# Editing a nanobody against an acyl carrier protein

The target is the acyl carrier protein from Lachnospiraceae.

Target sequence: MLDEFKKLMKEQYDIDNIELSSNFKTDFDLSSFDFIELICLVEERYGIEMDEDDYKSLNTVEDMITYIQEKIV

Starting nanobody, with residues numbered straight along the chain: QVQLQESGGGLVQAGGSLRLSCAASGRTDDDYLFGWFRQAPGKEREFVAAIRFTRSTTKYVDSVKGRFTISRDNSKNTVYLEMNSLKPEDTAVYYCGARKLPLGGRPRPERDDYWGQGTQVTVSS

A model of the two together, with the target as the first chain:
């Protein structure tokens, strides 16, 4: 899971130094448009659907990975 | 190669409603992510709502959920923002933005964000 997510981030945003503790807002230079795009890419890659209640709480890479794992049966 | 034109802004009293339109022209058949953003004087541009043009997937900022609805009309290549229960803090220039989603595991395409010129929304008390 983490390796797949790292590949996505490298391919789409050219971001390399990704740790579970990395914060999307403070550790990456993503605009709000970039973040919403990232949400859409995650939905497409993992076949899940996210709404505002989901993604407003996803602050770190670990938050995102944990959320994805919980949604994939 | 997308051109965007907003319309529907204006002056409205608090509690009122407005419907913004974003007419898209050019190559809009692809899977684009369309968004509404707003910028109040002296503030940074803020995300409001987004929709995928080829799907019904919608996204909202927390402060507008339940009051604003984003929608699309594929036959007119138009994205709408229906704004209800308007508040003075919703006062801003509203911009329509678009970008093509890099689907199918392909390398990132050139990041061309397309923007309209904006439409003023003013909510008086």
């Amino acid at each position: 899971m983490l390796d797949e997510f790292k590949k996505l981030m490298k391919e789409q945003y050219d971001i390399d130094n990704i740790e579970l503790s990395s914060n999307f807002k403070t550790d990456f230079d993503l605009s709000s448009f970039d973040f919403i795009e990232l949400i859409c890419l995650v939905e497409e890659r993992y076949g899940i659907e996210m709404d505002e209640d989901d993604y407003k709480s996803l602050n770190t890479v670990e938050d995102m990975i944990t959320y994805i794992q919980e949604k994939i049966v | 190669q997308v051109q965007l034109q907003e319309s529907g802004g204006g002056l409205v009293q608090a509690g009122g409603s407005l419907r913004l339109s974003c007419a898209a022209s050019g190559r809009t058949d692809d899977d684009y992510l369309f968004g509404w953003f707003r910028q109040a004087p002296g503030k940074e541009r803020e995300f409001v709502a987004a929709i995928r043009f080829t799907r019904s997937t919608t996204k909202y900022v927390d402060s507008v959920k339940g009051r604003f609805t984003i929608s699309r009309d594929n036959s007119k290549n138009t994205v709408y923002l229906e704004m209800n229960s308007l508040k003075p803090e919703d006062t801003a220039v509203y911009y329509c933005g678009a970008r093509k989603l890099p689907l199918g595991g392909r390398p990132r395409p050139e990041r061309d964000d397309y923007w309209g010129q904006g439409t003023q929304v003013t909510v008086s008390s």

Everything below is computed, not measured: both the structures and the verdicts on binding come from a model's own assessment of the interface.

## R55F and R108V

Against the best design so far, which here is the starting nanobody, R55F with R108V likely loses on binding. Both edits remove an arginine from the binder. R55, in CDR2, forms a salt bridge with the target's E44, and F55 finds no lasting contact to replace it. R108, in CDR3, forms a salt bridge with the target's E37, while V108 only brushes Q12. The probable reason is charge: two positive side chains facing acidic residues give way to two that carry none. The edits come as a pair, so their shares can't be separated. Neither is kept.

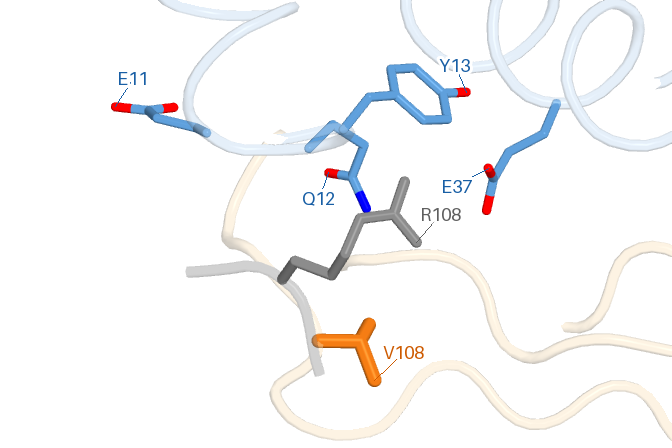
Close-up of R108V, with the old side chain in gray, the new one in orange and target residues E11, Q12, Y13 and E37 in blue. Dashes in these pictures mark polar contacts in a single prediction; only those that persist from model to model count as bonds in the text.

## L101M, P102Y and G105R

On the matter of L101M, P102Y and G105R, binding is predicted to improve. All three edits sit in CDR3. L101 packs against the target's E37, and M101 moves to C40 and L41. P102 packs on Q12 and L41, whereas Y102 holds Q12 through a hydrogen bond from its backbone, so the tyrosine ring is not what makes that bond. Position 105 stays marginal: the glycine lies lightly against E11 and R45, the arginine lightly against E11 alone. One plausible contribution is the nonpolar methionine meeting the largely nonpolar pair C40 and L41, though the variant doesn't isolate it. All three edits carry forward into the new best design so far.

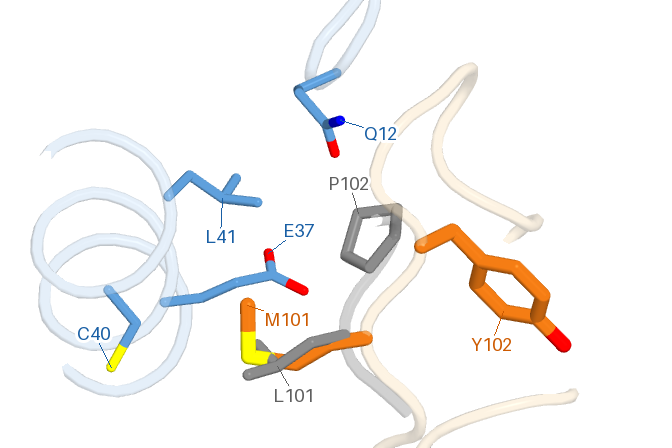
Close-up of P102Y and L101M, with target residues Q12, E37, C40 and L41.

## R52H, Y102N and R105K

With R52H, Y102N and R105K, the predicted hold of the binder on the target loosens, and by a lot. R52, in CDR2, has a salt bridge with the target's E44, and H52 has no steady contact at all. In CDR3, N102 loses the backbone hydrogen bond to Q12 and merely grazes that residue. K105 is as marginal as the arginine before it, shifting from E11 to Q12.

The neighbors move too. The binder's R55 now packs on E44, but L103 lets go of E44, and M101 trades C40 for E37. A likely factor is that H52 gives up one contact without finding another. The best design so far stays as it was.

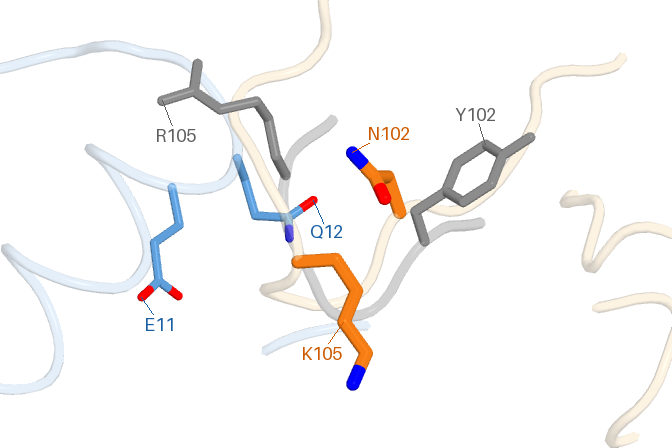
Close-up of R105K and Y102N, with target residues E11 and Q12.

## G97E, L103D and R106K

Here the binder carries G97E, L103D and R106K, and it is predicted to underperform the best design so far. The three edits are all in CDR3. E97 gains something, packing on the target's F33 where the glycine only touched it. D103 gives up L103's packing on E44 and ends up lightly against Q12. R106 has the most to lose: a backbone-to-backbone hydrogen bond with E11, packing on Q12 and Y13, and a salt bridge with E37. K106 keeps none of these steadily.

Elsewhere, M101 swaps C40 for E37, and W115 no longer packs on F33. At position 103, an acidic side chain is probably a poor match for a surface that includes E44. None of the edits is kept.

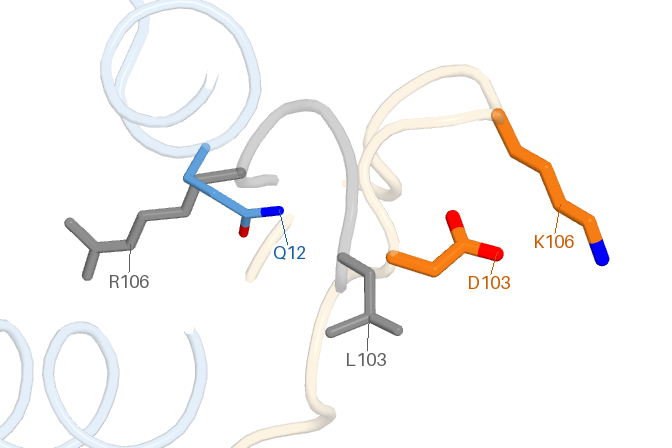
Close-up of R106K and L103D, the old binder laid onto the new pose, with target residue Q12.

## L33K, R99H and Y102T

Introducing L33K, R99H and Y102T into the binder is predicted to decrease its affinity for the target sharply. L33, in CDR1, packs on the target's F33, I36, E37 and C40. R99, in CDR3, packs on F33 and E37 and forms salt bridges with D34 and E37. Y102 contributes its backbone hydrogen bond to Q12.

For this variant the model can't settle on a trustworthy placement, so there are no new contacts worth reading. One likely problem is K33, which would put a charged side chain where leucine meets the nonpolar F33, I36 and C40. The best design so far is unchanged.

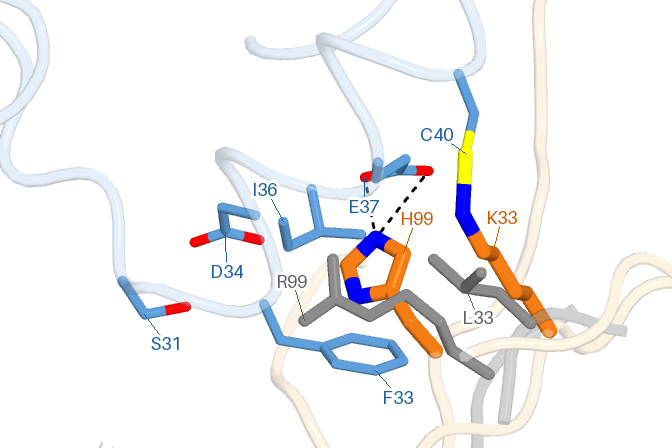
Close-up of R99H and L33K, with target residues S31, F33, D34, I36, E37 and C40.

## L33H, R52E and R106N

If L33H, R52E and R106N are applied to the binder, binding is predicted to go down a long way. The edits touch three loops' worth of contacts: L33 among F33, I36, E37 and C40; R52 in its salt bridge with E44; and R106 with its backbone hydrogen bond to E11, its packing on Q12 and Y13, and its salt bridge with E37.

Again the model gives no dependable placement, so what replaces these contacts is unknown. E52 is a reasonable suspect, since it would set a negative charge near the target's own negative E44. The variant can't say how much the other two edits matter, and all three are dropped.

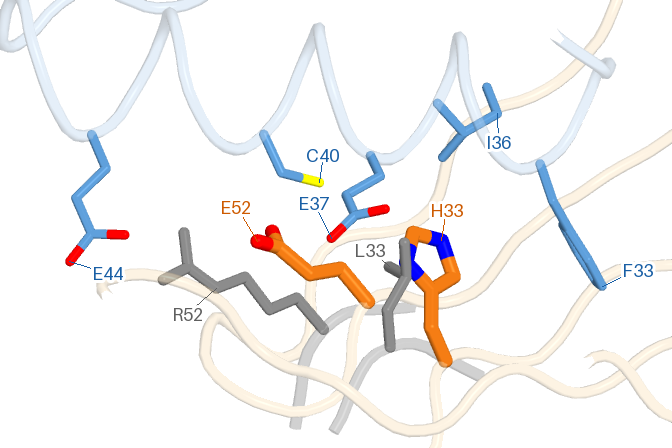
Close-up of L33H and R52E, with target residues F33, I36, E37, C40 and E44.

## R52I and L103F

Against the best design so far, R52I with L103F likely wins on binding. In CDR2, I52 gives up the arginine's salt bridge with E44 and packs on the target's C40 instead. In CDR3, F103 keeps L103's packing on E44 and adds L41.

There are shifts nearby. The binder's K59 also comes to pack on C40, and R105 packs on the target's R45 despite the like charge. L33 loses its packing on I36. The likely gain is nonpolar contact: both new side chains are greasy, and they meet C40 and L41. Which edit matters more is not shown. Both carry forward.

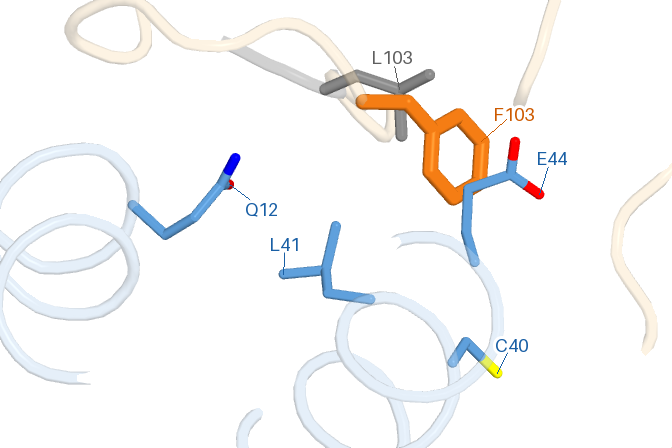
Close-up of L103F, with target residues Q12, C40, L41 and E44.

## L33W, Y102F and R105L

On the matter of L33W, Y102F and R105L, binding is predicted to suffer badly. In the best design so far, L33 packs on the target's F33 and E37, Y102 has its backbone hydrogen bond to Q12, and R105 forms a salt bridge with E4 while packing on R45.

The model finds no reliable pose for the variant. W33 is nonpolar, as leucine is, but far larger, so it may simply not fit the space. That is a guess from size alone, and the other two edits may share the blame. None is kept.

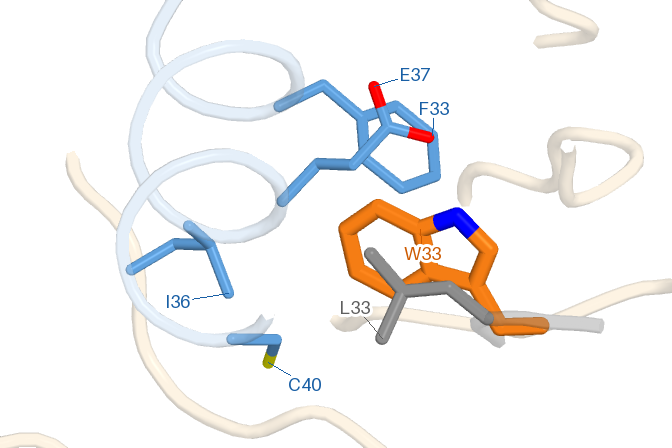
Close-up of L33W, with target residues F33, I36, E37 and C40.

## G35F, R99Y and R111K

With G35F, R99Y and R111K, the predicted hold of the binder on the target loosens greatly. G35, in CDR1, lies lightly against the target's F33. R99 packs on F33, D34 and E37, with salt bridges to D34 and E37. R111, also in CDR3, forms salt bridges with the same two acids, packs on Y13, and uses its side chain to hydrogen-bond the backbone of Q12.

No placement of the edited binder can be trusted. Y99 probably hurts because it brings no positive charge to D34 and E37. K111 does keep its charge, so charge can't be the complaint there. The best design so far stands.

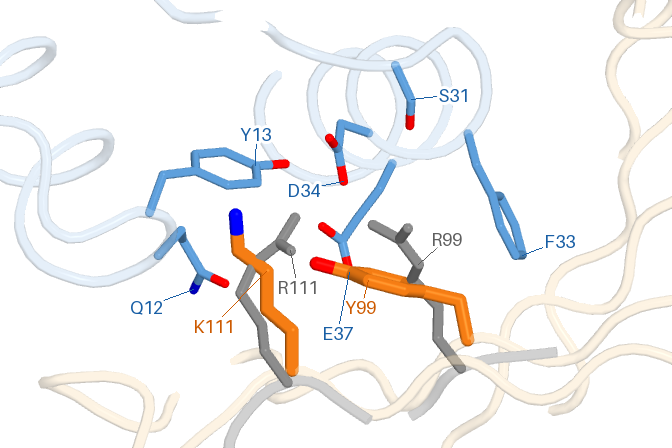
Close-up of R99Y and R111K, the variant laid onto the earlier design's pose, with target residues Q12, Y13, S31, F33, D34 and E37.

## K100E and P107R

Here the binder carries K100E and P107R, and it is predicted to match the best design so far. Both positions are in CDR3. Residue 100 only skims the target's E37, as lysine or as glutamate. P107 barely reaches E11, but R107 does much more: a backbone-to-backbone hydrogen bond with E11, a side-chain hydrogen bond to the backbone of Q12, and packing on Q12.

The rest of the loop adjusts. R105 gains a backbone hydrogen bond to Q12 but leaves R45, R106 now packs on E11, and R108 loses its own backbone bond with E11. The gains and losses may roughly cancel. With no predicted advantage, the edits are not carried forward.

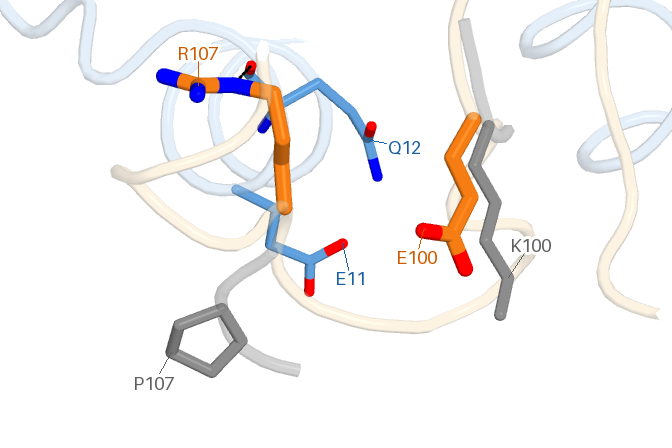
Close-up of P107R and K100E, the old binder laid onto the new pose, with target residues E11 and Q12.

## Y102H, R111Y and D113F

Introducing Y102H, R111Y and D113F into the binder is predicted to decrease its affinity for the target by a large step. Y102 supplies the backbone hydrogen bond to Q12. R111 supplies salt bridges to D34 and E37, along with its contacts at Q12 and Y13. D113, near the end of CDR3, just touches F33.

The model offers no pose firm enough to read. The loss of positive charge at 111, opposite two acids, is the likeliest single reason, though three edits at once leave it unproven. All three are set aside.

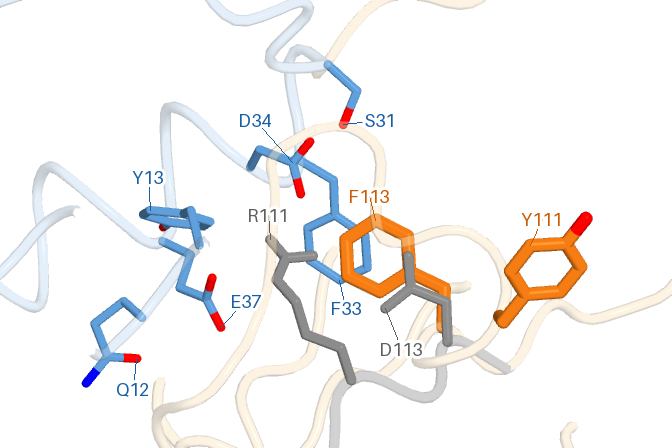
Close-up of R111Y and D113F, the variant laid onto the earlier design's pose, with target residues Q12, Y13, S31, F33, D34 and E37.

## R99Y, P107V and R108Y

If R99Y, P107V and R108Y are applied to the binder, binding is predicted to go down steeply. R99 holds D34 and E37 by salt bridges and packs on F33. R108 is just as busy, with a salt bridge to E37, a backbone-to-backbone hydrogen bond with E11, and further hydrogen bonds to Q12. P107 contributes only a light touch on E11.

The new placement is too uncertain to interpret. Two tyrosines in place of two arginines probably leave the target's acids without their partners. The best design so far remains.

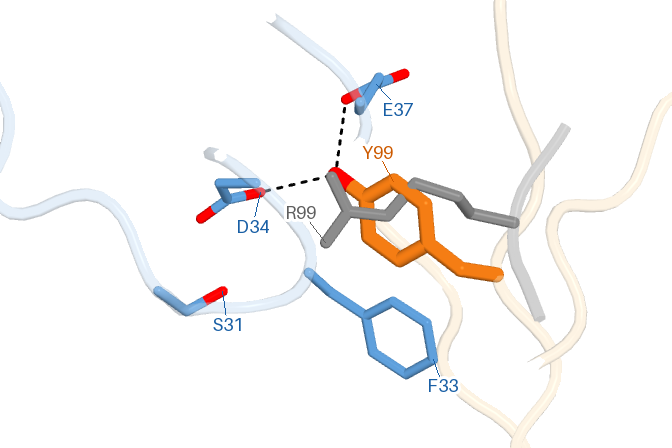
Close-up of R99Y, with target residues S31, F33, D34 and E37.

## R55S, R99S and R111P

Against the best design so far, R55S, R99S and R111P together likely lose on binding, and heavily. This time the contacts can be followed. S55 no longer reaches E44. S99 still packs on F33, but its salt bridges to D34 and E37 are gone. P111 has no steady contact.

Small gains appear elsewhere: L33 packs on I36, V61 packs on E52, and D62 makes a backbone hydrogen bond to E52. Against that, K59 stops packing on I36, C40 and Y55. The likely cause is the removal of three positive charges from an acidic surface. No edit is kept.

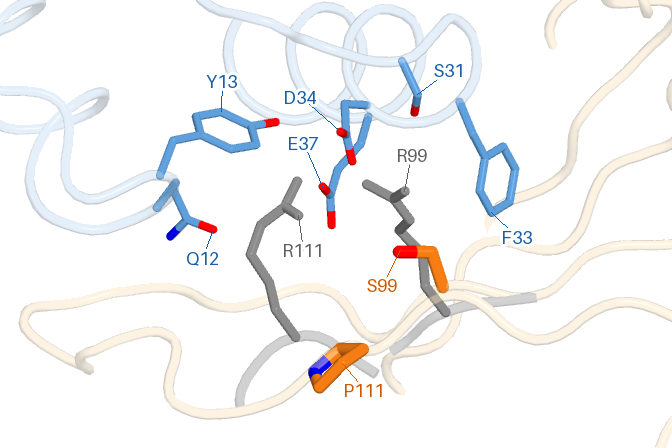
Close-up of R99S and R111P, with target residues Q12, Y13, S31, F33, D34 and E37.

## G35N and G104H

On the matter of G35N and G104H, binding is predicted to suffer severely. Both edits replace a glycine. N35, in CDR1, packs on the target's F33, which the glycine only touched. H104, in CDR3, lies lightly against E11, where the glycine also reached Q12 and R45.

L33 regains I36, and D62 gains a backbone hydrogen bond to E52. K59 loses C40, and R108 loses its hydrogen bond to the backbone of Q12. These changes look too modest for so large a predicted drop, and the contacts don't explain it. Both glycines stay.

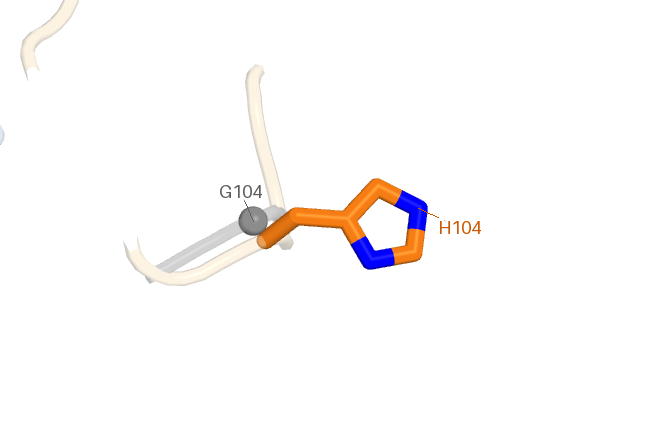
Close-up of G104H, with no target residue near enough to be drawn.

## T28I, S56G and E110D

With T28I, S56G and E110D, the predicted hold of the binder on the target tightens. The edits fall in CDR1, CDR2 and CDR3 in turn, and none of the three positions has a steady contact with the target, before or after. The contacts therefore give no reason for the gain, and nothing shows which edit brings it. All three carry forward.

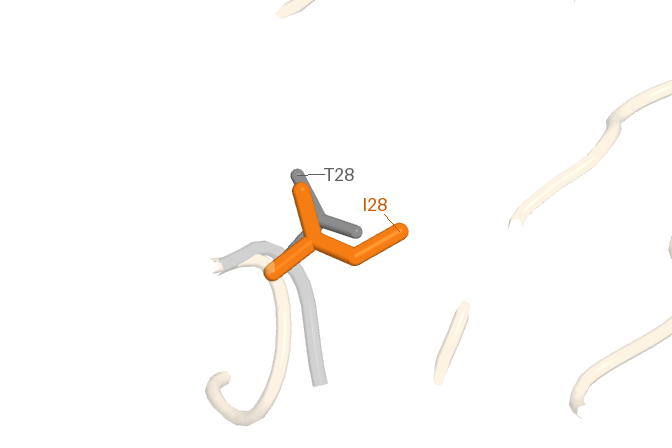
Close-up of T28I, with no target residue near enough to be drawn.

## T54S, K100E and P107R

Here the binder carries T54S, K100E and P107R, and it is predicted to match the best design so far. Position 54, in CDR2, has no steady contact as threonine or serine. E100 still only skims E37. R107 again bonds to E11 through its backbone and to the backbone of Q12 through its side chain, and packs on Q12.

R106 gains packing on E11 and D62 a backbone hydrogen bond to E52, while K59 loses I39 and Y55, and Y60 loses its backbone bond to Y55. New contacts at one end may be paid for at the other. The edits are not carried forward.

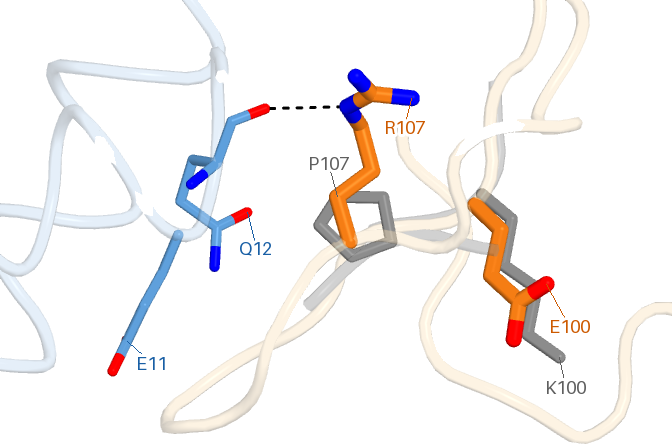
Close-up of P107R and K100E, with target residues E11 and Q12.

## A98L, R106Q and R111K

Introducing A98L, R106Q and R111K into the binder is predicted to decrease its affinity for the target. L98 touches F33 as lightly as the alanine did, and Q106 touches E11 as lightly as the arginine did. The clear change is at 111, where the arginine's salt bridge with E37 disappears and K111 only grazes Y13. G104 gains a backbone hydrogen bond to R45. The lost salt bridge is the likeliest reason, which suggests that a positive charge alone is not enough at 111. None of these edits is kept.

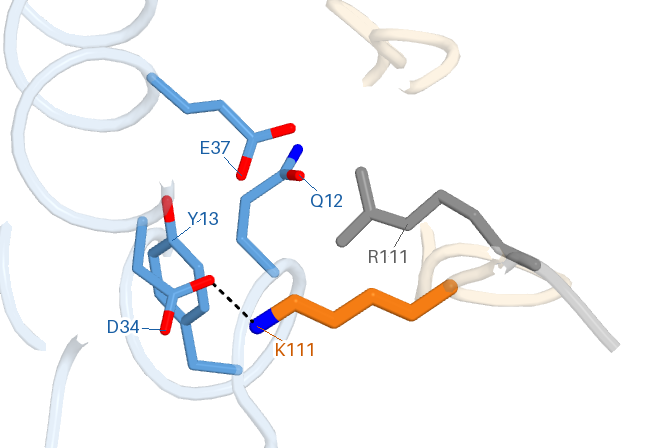
Close-up of R111K, with target residues Q12, Y13, D34 and E37.

## The best design overall

The best design is the starting nanobody with T28I, R52I, S56G, L101M, P102Y, L103F, G105R and E110D. It is predicted to bind far better than the start.

Best design sequence: QVQLQESGGGLVQAGGSLRLSCAASGRIDDDYLFGWFRQAPGKEREFVAAIIFTRGTTKYVDSVKGRFTISRDNSKNTVYLEMNSLKPEDTAVYYCGARKMYFGRRPRPDRDDYWGQGTQVTVSS

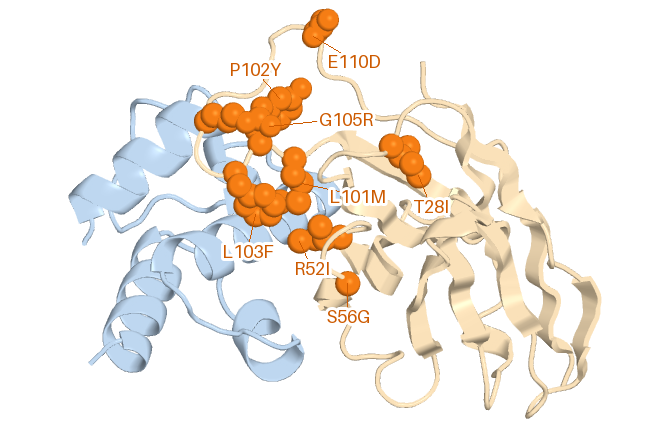
The whole final complex, with the target in pale blue, the binder in pale orange, and the side chains that differ from the start as orange spheres.

## What this target wants from a binder

The predictions favor a binder that reads this surface as two kinds of ground. The first is acidic, around the target's D34 and E37, and it calls for arginine. R99 and R111 answer it, and every replacement tried at either position, including lysine at 111, sits in a variant predicted to lose. R55 and R108 point the same way, though always alongside other edits.

The second is a mostly nonpolar patch around F33, I36, C40 and L41. It favors nonpolar side chains: L33, I52, M101 and F103 in the best design. Leucine suits position 33 better than lysine, histidine or tryptophan, as far as grouped edits can show. At 52, isoleucine appears in a winning variant, while histidine and glutamate appear in losing ones. K59 bridges both kinds of ground, packing on I36 and C40 and pairing with E43, but it was never edited.

Position 102 works through its backbone, bonding to Q12. Asparagine, threonine, phenylalanine and histidine there all came in losing company, so tyrosine is the safer choice.

What to avoid, on these predictions, is stripping arginines that face acids, placing an acid at 52 or 103, and replacing the glycines at 35 and 104. More contacts are not a goal in themselves: R107 adds several and only ties. And T28I, S56G and E110D are a reminder that a predicted gain can come from positions that never touch the target.